Student: The target is a GIY-YIG nuclease family protein from Planctomycetota, possibly a single domain of it. Its site spans an acidic helical face, neighbouring strands and several loops, and the binder is a nanobody.

Target sequence: MFIQTESKAQGWRAVAILEGRGECLLYVGRSSTHVRGEYLEAYAELLEDDEKEACTAIHLQQWQGTPDAGRWQTKNELRVPERAKLARVA

Starting nanobody: QVQLQESGGGLVQPGGSLRLSCAASGFKLRFYQMSWVRQAPGEGREWVSSIFGNGDFTYYADSVKGRFTIARDNVKNTLYLLMDSLKSDDTAVYYCARRRIYSEAYSWGQGTQVTVSS

This is the structural model for those sequences.
């Protein structure tokens, strides 16, 4: 019974949008620069190959509103790492 | 190949201090939710503390706030629990645990015994 870490942090996050599976949180930080600097390594570490194949977008989001009554709002789309080169080898 | 190995437990008097370590291998701990969980004899597991993100997001159970500090060293890939002002109620086996925050799959260490006794 762990305390969830999705508390209403006033910060930034990168989420991968997985077709047919929803969202995968890649990274959270207090600045967009930090999240932009870390999300590619998080992508490589966290997602399995089938999740990478399902990934159609990566959104950079900022928490908007108070911790109790806000939401994550997409501010930019980030580059999704290329998977097509690995598929062509097969 | 994911491994978590706790150490640093021992016998200490009330009011004393200990530093627990959890050496992680097979993954980069900074990208996961890392937690300390404890279990006293005859009781269920009790969440103690968690850390997520680049150390900006730390969380503590009310019973340990102000006395315990969770920390990590991303170069050594090691999680820490700094425990001060220990009480007899803190006696337990302490485990470190890992999960992806959208996953319910956990990896656990073997635990390290902390005993606070006069």
């Amino acid at each position: 019974m762990f305390i969830q870490t999705e508390s209403k942090a006033q910060g930034w996050r990168a989420v991968a949008i997985l077709e047919g599976r929803g969202e995968c949180l890649l990274y959270v930080g207090r600045s967009s620069t930090h999240v932009r600097g870390e999300y590619l390594e998080a992508y490589a570490e966290l997602l399995e190959d089938d999740e990478k194949e399902a990934c159609t977008a990566i959104h950079l989001q900022q928490w908007q509103g108070t911790p109790d009554a806000g939401r994550w709002q997409t501010k930019n789309e980030l580059r999704v790492p290329e998977r097509a080169k690995l598929a062509r080898v097969a | 190949q994911v491994q978590l190995q706790e150490s640093g437990g021992g016998l200490v008097q009330p009011g004393g201090s200990l530093r627990l370590s959890c050496a992680a291998s097979g993954f980069k701990l900074r990208f996961y939710q890392m937690s300390w969980v404890r279990q006293a004899p005859g009781e269920g597991r009790e969440w103690v503390s968690s850390i997520f993100g680049n150390g900006d997001f730390t969380y503590y159970a009310d019973s340990v706030k102000g006395r315990f500090t969770i920390a990590r060293d991303n170069v050594k890939n090691t999680l820490y629990l700094l425990m001060d002002s220990l009480k007899s109620d803190d006696t337990a086996v302490y485990y470190c645990a890992r999960r992806r925050i959208y996953s319910e799959a956990y990896s656990w260490g073997q635990g390290t015994q902390v005993t606070v006794s006069s």

How do the two meet?

Tutor: Every structure and outcome here comes from computational prediction, with nothing measured. In the binder's CDR1, K28 and R30 form salt bridges to the acidic helix, while F31 and Y32 rest against it. CDR2 covers the target's strand around V28, and CDR3 reaches target C24, L25, L46 and E51. This design is our first reference, the best so far, against which a variant is judged.

Student: What does F52S in CDR2 do?

Tutor: It is predicted to diminish binding. Binder F52 lies against target L25 and V28, whereas serine only grazes V28. Binder N54 gains hydrogen bonds, but CDR1 loses salt bridges to target E38 and E41. The cost may come from both lost hydrophobic cover and those more distant shifts.

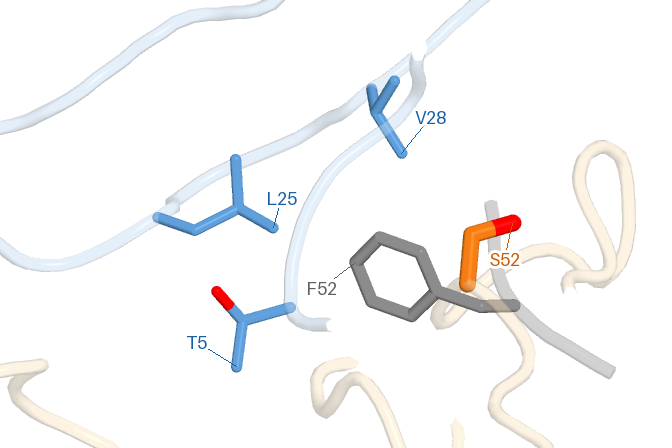
F52S, with the old side chain in gray, the new one in orange and target T5, L25 and V28 in blue. Each close-up shows one of several predicted models, with close polar atoms joined by dashes; a bond that most other predictions lack is treated as absent in the text.

Student: And F31L+G53R+F57L, across CDR1 and CDR2?

Tutor: Predicted binding is much weaker. In the reference, binder F31 nestles among target Y27, E41, A42, E45 and L46, binder F57 covers target A9 and V28 through R30, and binder G53 skims the strand. The variant has no reliable placement. Losing the rings or crowding in an arginine could each be responsible.

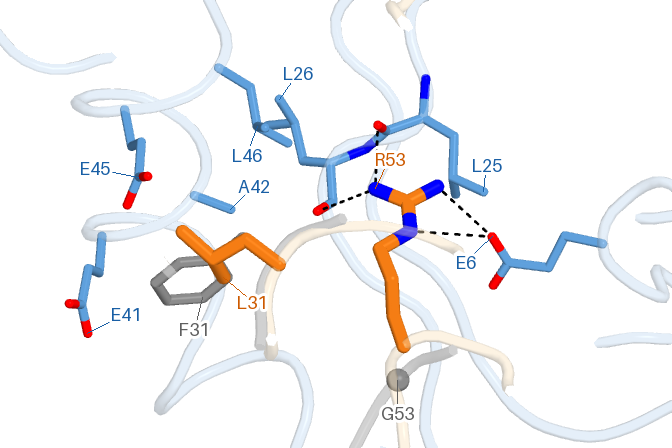
F31L and G53R, with target E6, L25, L26, E41, A42, E45 and L46.

Student: What about K28N+F31M+I101Q, in CDR1 and CDR3?

Tutor: This variant is far less likely to bind, by the model. It replaces the lysine paired with target E41, the ring on the helix and the isoleucine touching target L25. No trustworthy pose emerges, so the blame cannot be divided.

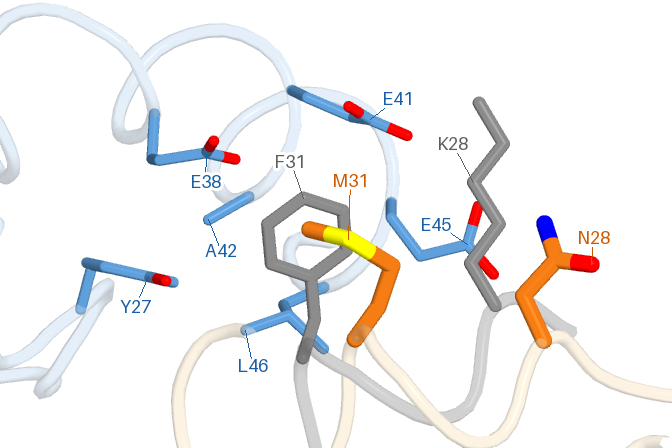
F31M and K28N, with target Y27, E38, E41, A42, E45 and L46.

Student: How does F52V fare?

Tutor: The modelled interface deteriorates. Valine holds neither of the ring's contacts with target L25 and V28. Binder D56 gains a salt bridge to target R30, but backbone hydrogen bonds to target Y27 and E45 disappear. In this setting, the shorter side chain seems unable to reach the strand.

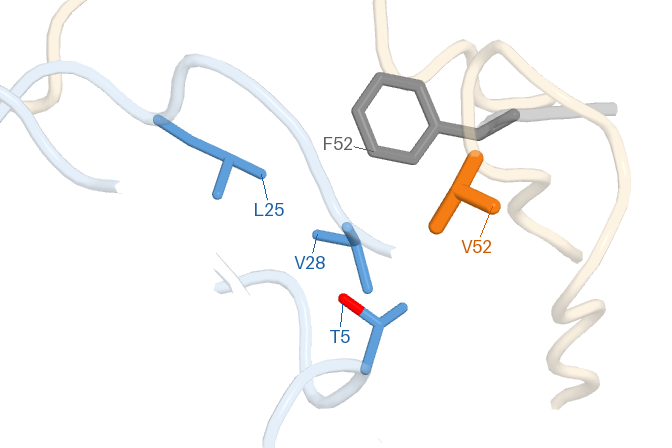
F52V, with target T5, L25 and V28.

Student: What happens with F31Y alone?

Tutor: It is predicted to be strongly deleterious, and the nanobody can no longer be placed with confidence. Tyrosine adds only a hydroxyl, which suggests that the niche between target Y27 and the helix lacks room or a suitable partner for that polar group.

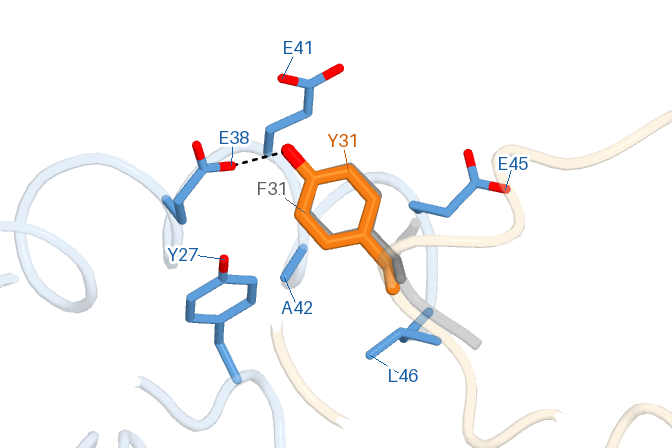
F31Y, with target Y27, E38, E41, A42, E45 and L46.

Student: And Y32W+I101P+Y102A, in CDR1 and CDR3?

Tutor: Together they are predicted to boost binding greatly, and this variant becomes the reference. Binder W32 keeps tyrosine's hydrogen bond to target E45 and its packing with E45 and L46. Proline touches target C24 and L46, where isoleucine touched L25. Alanine rests against target E51, replacing tyrosine's hydrogen bond there and its contact with C24. Binder R100 also gains a salt bridge to target E48. A stiffer, less bulky CDR3 may sit better, but no edit can be credited alone.

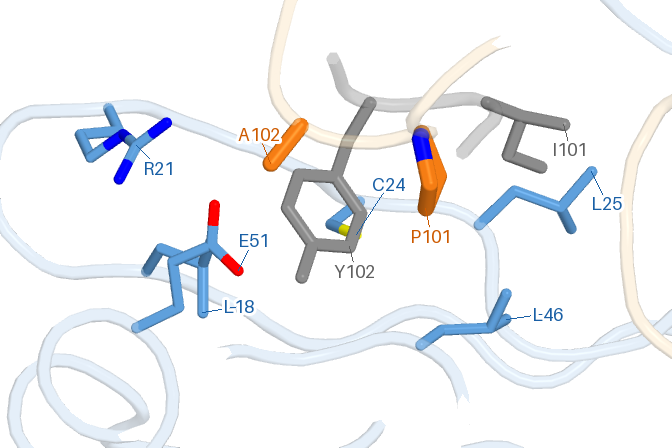
Y102A and I101P, with the old binder laid onto the new pose beside target L18, R21, C24, L25, L46 and E51.

Student: What does L29F in CDR1 do?

Tutor: Predicted binding is stronger, so F29 joins the reference. Neither side chain touches the target consistently, and some packing elsewhere is lost, including binder W47 against target I3. The contacts do not explain the gain, although the larger residue might support the loop from within.

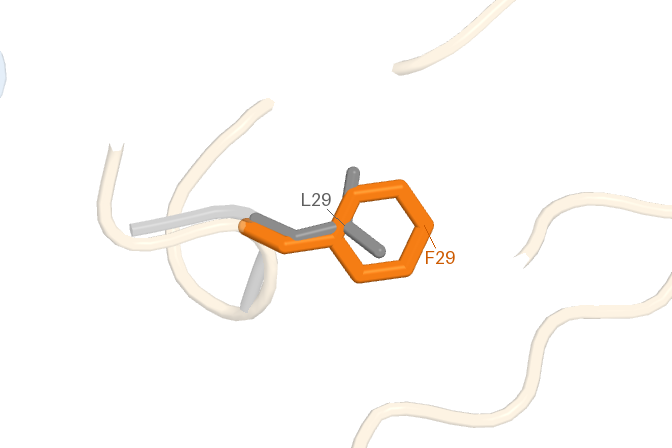
L29F, with no target residue near enough to draw.

Student: What about R99L in CDR3?

Tutor: It is predicted to be neutral, and the reference keeps R99. Leucine gives up arginine's contact with target I3, and binder R100 loses its salt bridge to target E51. Neither interaction appears decisive here.

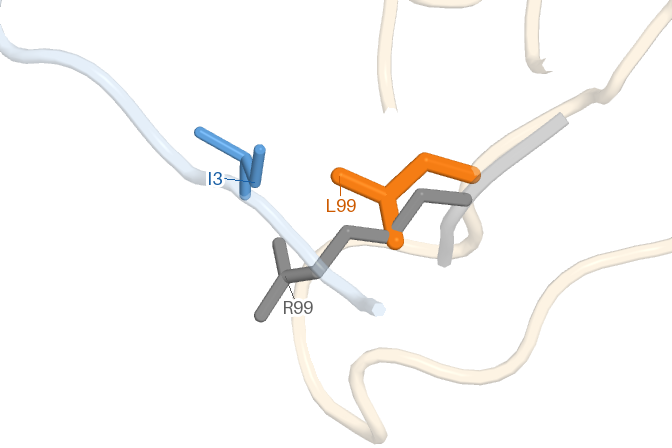
R99L, with target I3.

Student: What does F52V do on the present reference?

Tutor: The modelled interface improves, and V52 is carried forward. The ring touches target E6, L25 and V28, while valine keeps only V28. Binder N54, however, now packs against target Y27 and hydrogen bonds to it and to the V28 backbone. Perhaps the intervening edits let CDR2 settle differently around a smaller residue. The same edit is unfavourable in the starting design, so its surroundings matter.

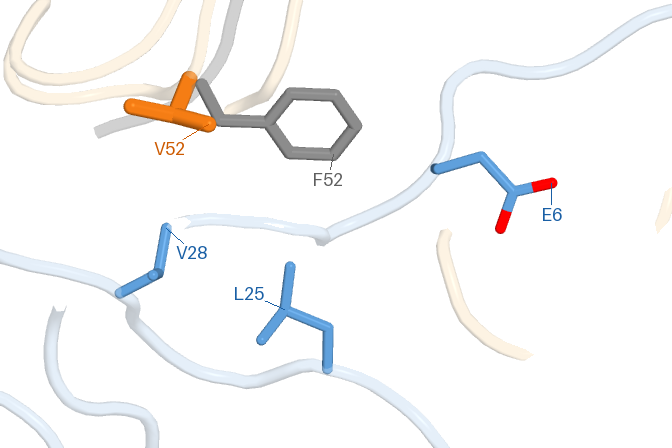
F52V, with target E6, L25 and V28.

Student: And N54W+A102F+Y106V, in CDR2 and CDR3?

Tutor: These are predicted to diminish binding sharply. Tryptophan still touches target Y27 but forfeits asparagine's hydrogen bonds. Binder F102 meets target Q4 and L25 instead of C24 and E51, and binder R100 loses target E48. Binder position 106 makes no lasting contact either way. Lost hydrogen bonds and a displaced CDR3 are both plausible causes.

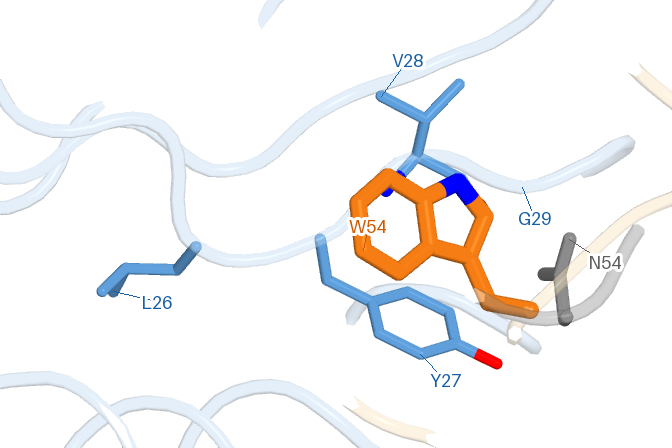
N54W, with target L26, Y27, V28 and G29.

Student: How does F31H fare?

Tutor: It is less likely to bind, by the model. Histidine stays against target E41, A42 and E45 but loses Y27, and binder K28 loses its salt bridge to target E41. A smaller, more polar ring probably spans the gap between helix and strand less well.

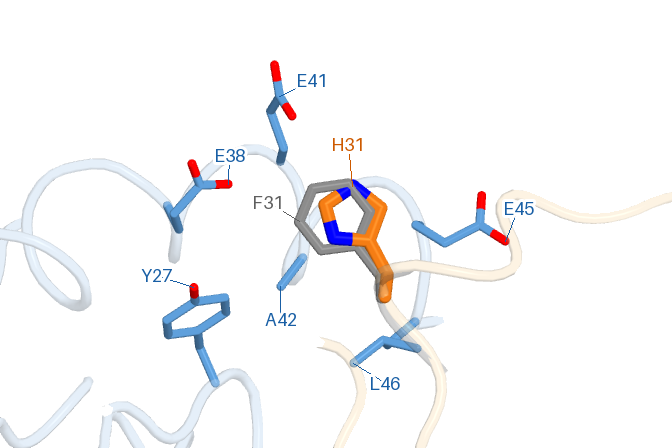
F31H, with target Y27, E38, E41, A42, E45 and L46.

Student: What about S50Q in CDR2?

Tutor: Predicted binding is essentially unchanged, so S50 stays. Serine has no regular partner on the target, and the longer glutamine merely brushes target I3 and Q4, apparently too lightly to matter.

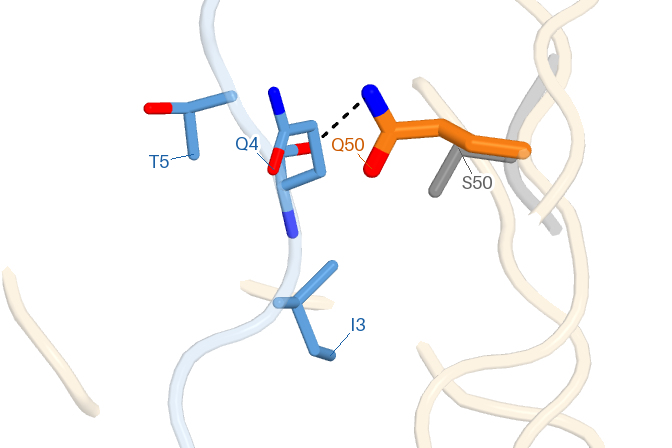
S50Q, with target I3, Q4 and T5.

Student: And K28R in CDR1?

Tutor: That edit is predicted to be neutral and is not kept. Arginine reproduces lysine's salt bridge with target E41, along with its packing and backbone hydrogen bond to target E45. Either long, positive side chain seems to suit this acidic surface.

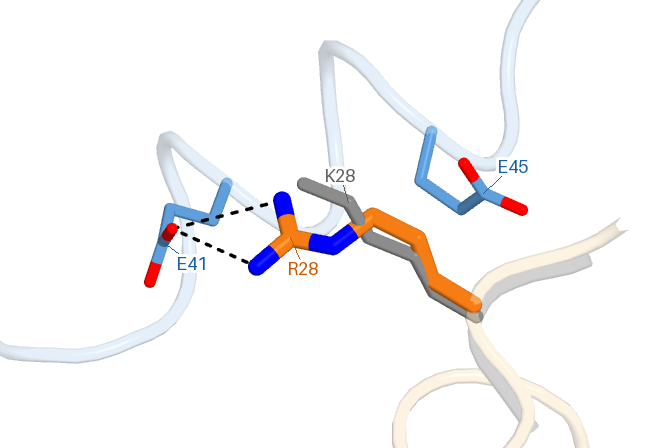
K28R, with target E41 and E45.

Student: What happens with F31Q+V52L+Y59R, across CDR1 and CDR2?

Tutor: The combination is predicted to be severely deleterious. In the reference, binder F31 spans helix and strand, V52 touches target V28, and binder Y59 lies along target E6 and S7. The variant has no dependable pose to compare. A polar glutamine replacing the ring is a reasonable suspect, but the other edits may contribute.

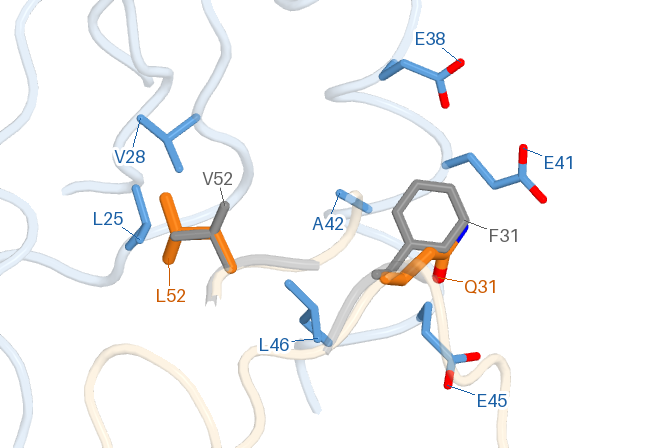
F31Q and V52L, with the variant laid onto the earlier design's pose beside target L25, V28, E38, E41, A42, E45 and L46.

Student: What does F27N in CDR1 do?

Tutor: Predicted binding is weaker. Both residues only skim target E45. Some packing is gained elsewhere, but neighbouring binder K28 loses its backbone hydrogen bond to target E45. The ring may help hold CDR1 in shape.

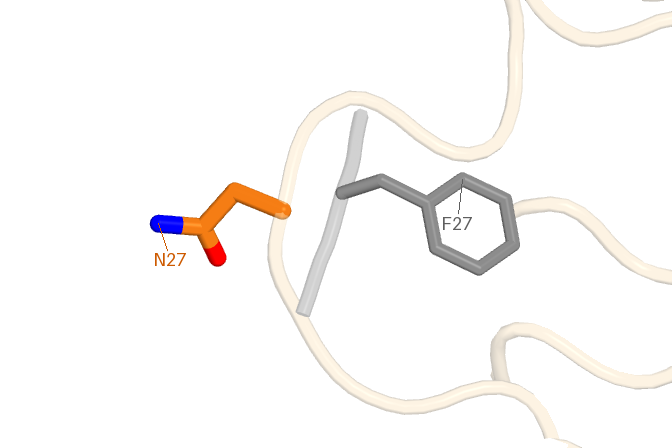
F27N, with the old binder laid onto the new pose and no target residue near enough to draw.

Student: And F27T+F57H+R99Q, one edit in each CDR?

Tutor: The modelled interface deteriorates greatly. Threonine gains a hydrogen bond to target E45, but histidine makes only glancing contacts where binder F57 covered target A9, V28, G29 and R30. Binder Q99 hardly engages the target, much like the arginine in this reference. Hydrogen bonds also vanish between binder D56 and target R30, and between binder R100 and target L46. Losing either phenylalanine could contribute.

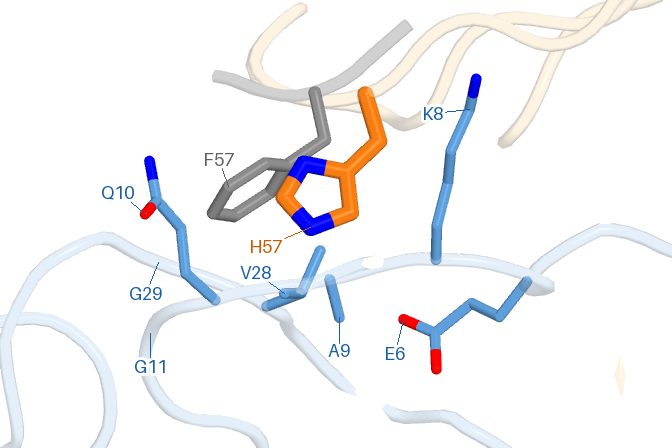
F57H, with target E6, K8, A9, Q10, G11, V28 and G29.

Student: How about K28R+F31V+R99G, in CDR1 and CDR3?

Tutor: By the model, it is much less likely to bind. Binder R28 preserves lysine's contacts, while V31 touches the helix but misses target Y27. Binder position 99 stays clear of the target, yet binder P101 loses target C24 and L46. Since K28R alone is neutral, suspicion falls on the short valine, a glycine that may loosen CDR3, or both.

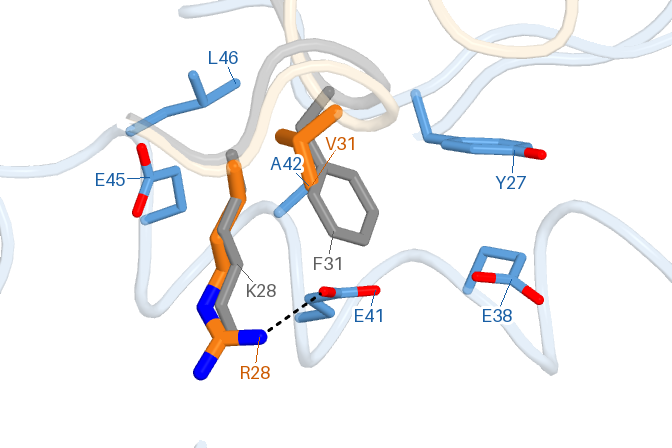
F31V and K28R, with target Y27, E38, E41, A42, E45 and L46.

Student: And K28N alone?

Tutor: Predicted binding stays about the same, and the reference keeps K28. Asparagine loses the salt bridge to target E41 but retains the packing and backbone hydrogen bond to target E45, so the charge appears dispensable.

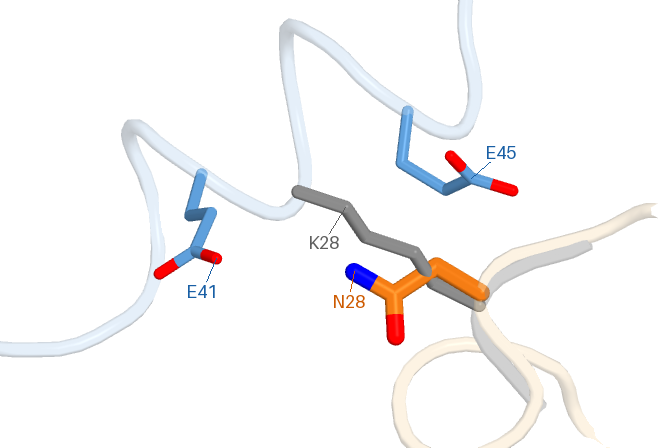
K28N, with target E41 and E45.

Student: Which design is best overall?

Tutor: The one carrying L29F+Y32W+F52V+I101P+Y102A. Its predicted binding is far stronger than the starting design's, and its interface is modelled with confidence.

Final sequence: QVQLQESGGGLVQPGGSLRLSCAASGFKFRFWQMSWVRQAPGEGREWVSSIVGNGDFTYYADSVKGRFTIARDNVKNTLYLLMDSLKSDDTAVYYCARRRPASEAYSWGQGTQVTVSS

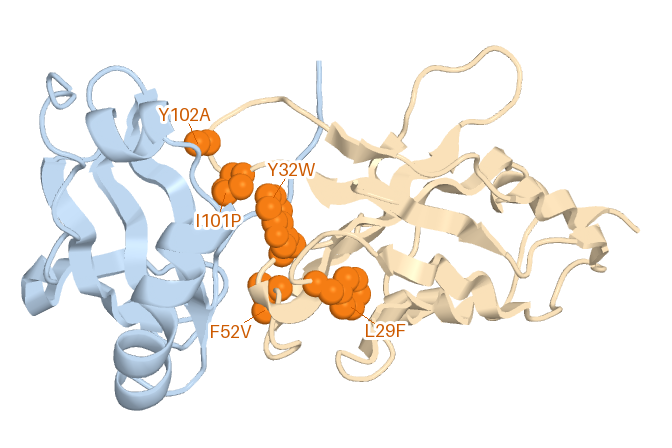
The whole final complex, with the target in pale blue, the binder in pale orange and side chains that differ from the start as orange spheres.

Student: So what does this target want from a binder?

Tutor: In CDR1, the predictions favor phenylalanine at binder position 31, between target Y27 and the helix, with W32 against target E45 and L46. Binder K28 and R30 pair with the helix's glutamates, although position 28 tolerates losing its charge. Phenylalanines at binder positions 27 and 29 are favored despite little direct contact, possibly as loop supports.

In CDR2, they favor the binder's N54 for hydrogen bonding to the strand and F57 for covering it, with a compact V52 once the other retained edits are present. In CDR3, they favor a positive R100 facing target E48 and E51, followed by the binder's small P101 and A102 against target C24, a pair whose benefit is seen only together with W32.

They argue against replacing binder F31, even with tyrosine, and against making binder position 27 polar. With less certainty, because these edits come in combinations, they also discourage bulky residues at binder positions 53, 54 and 102, and giving up F57.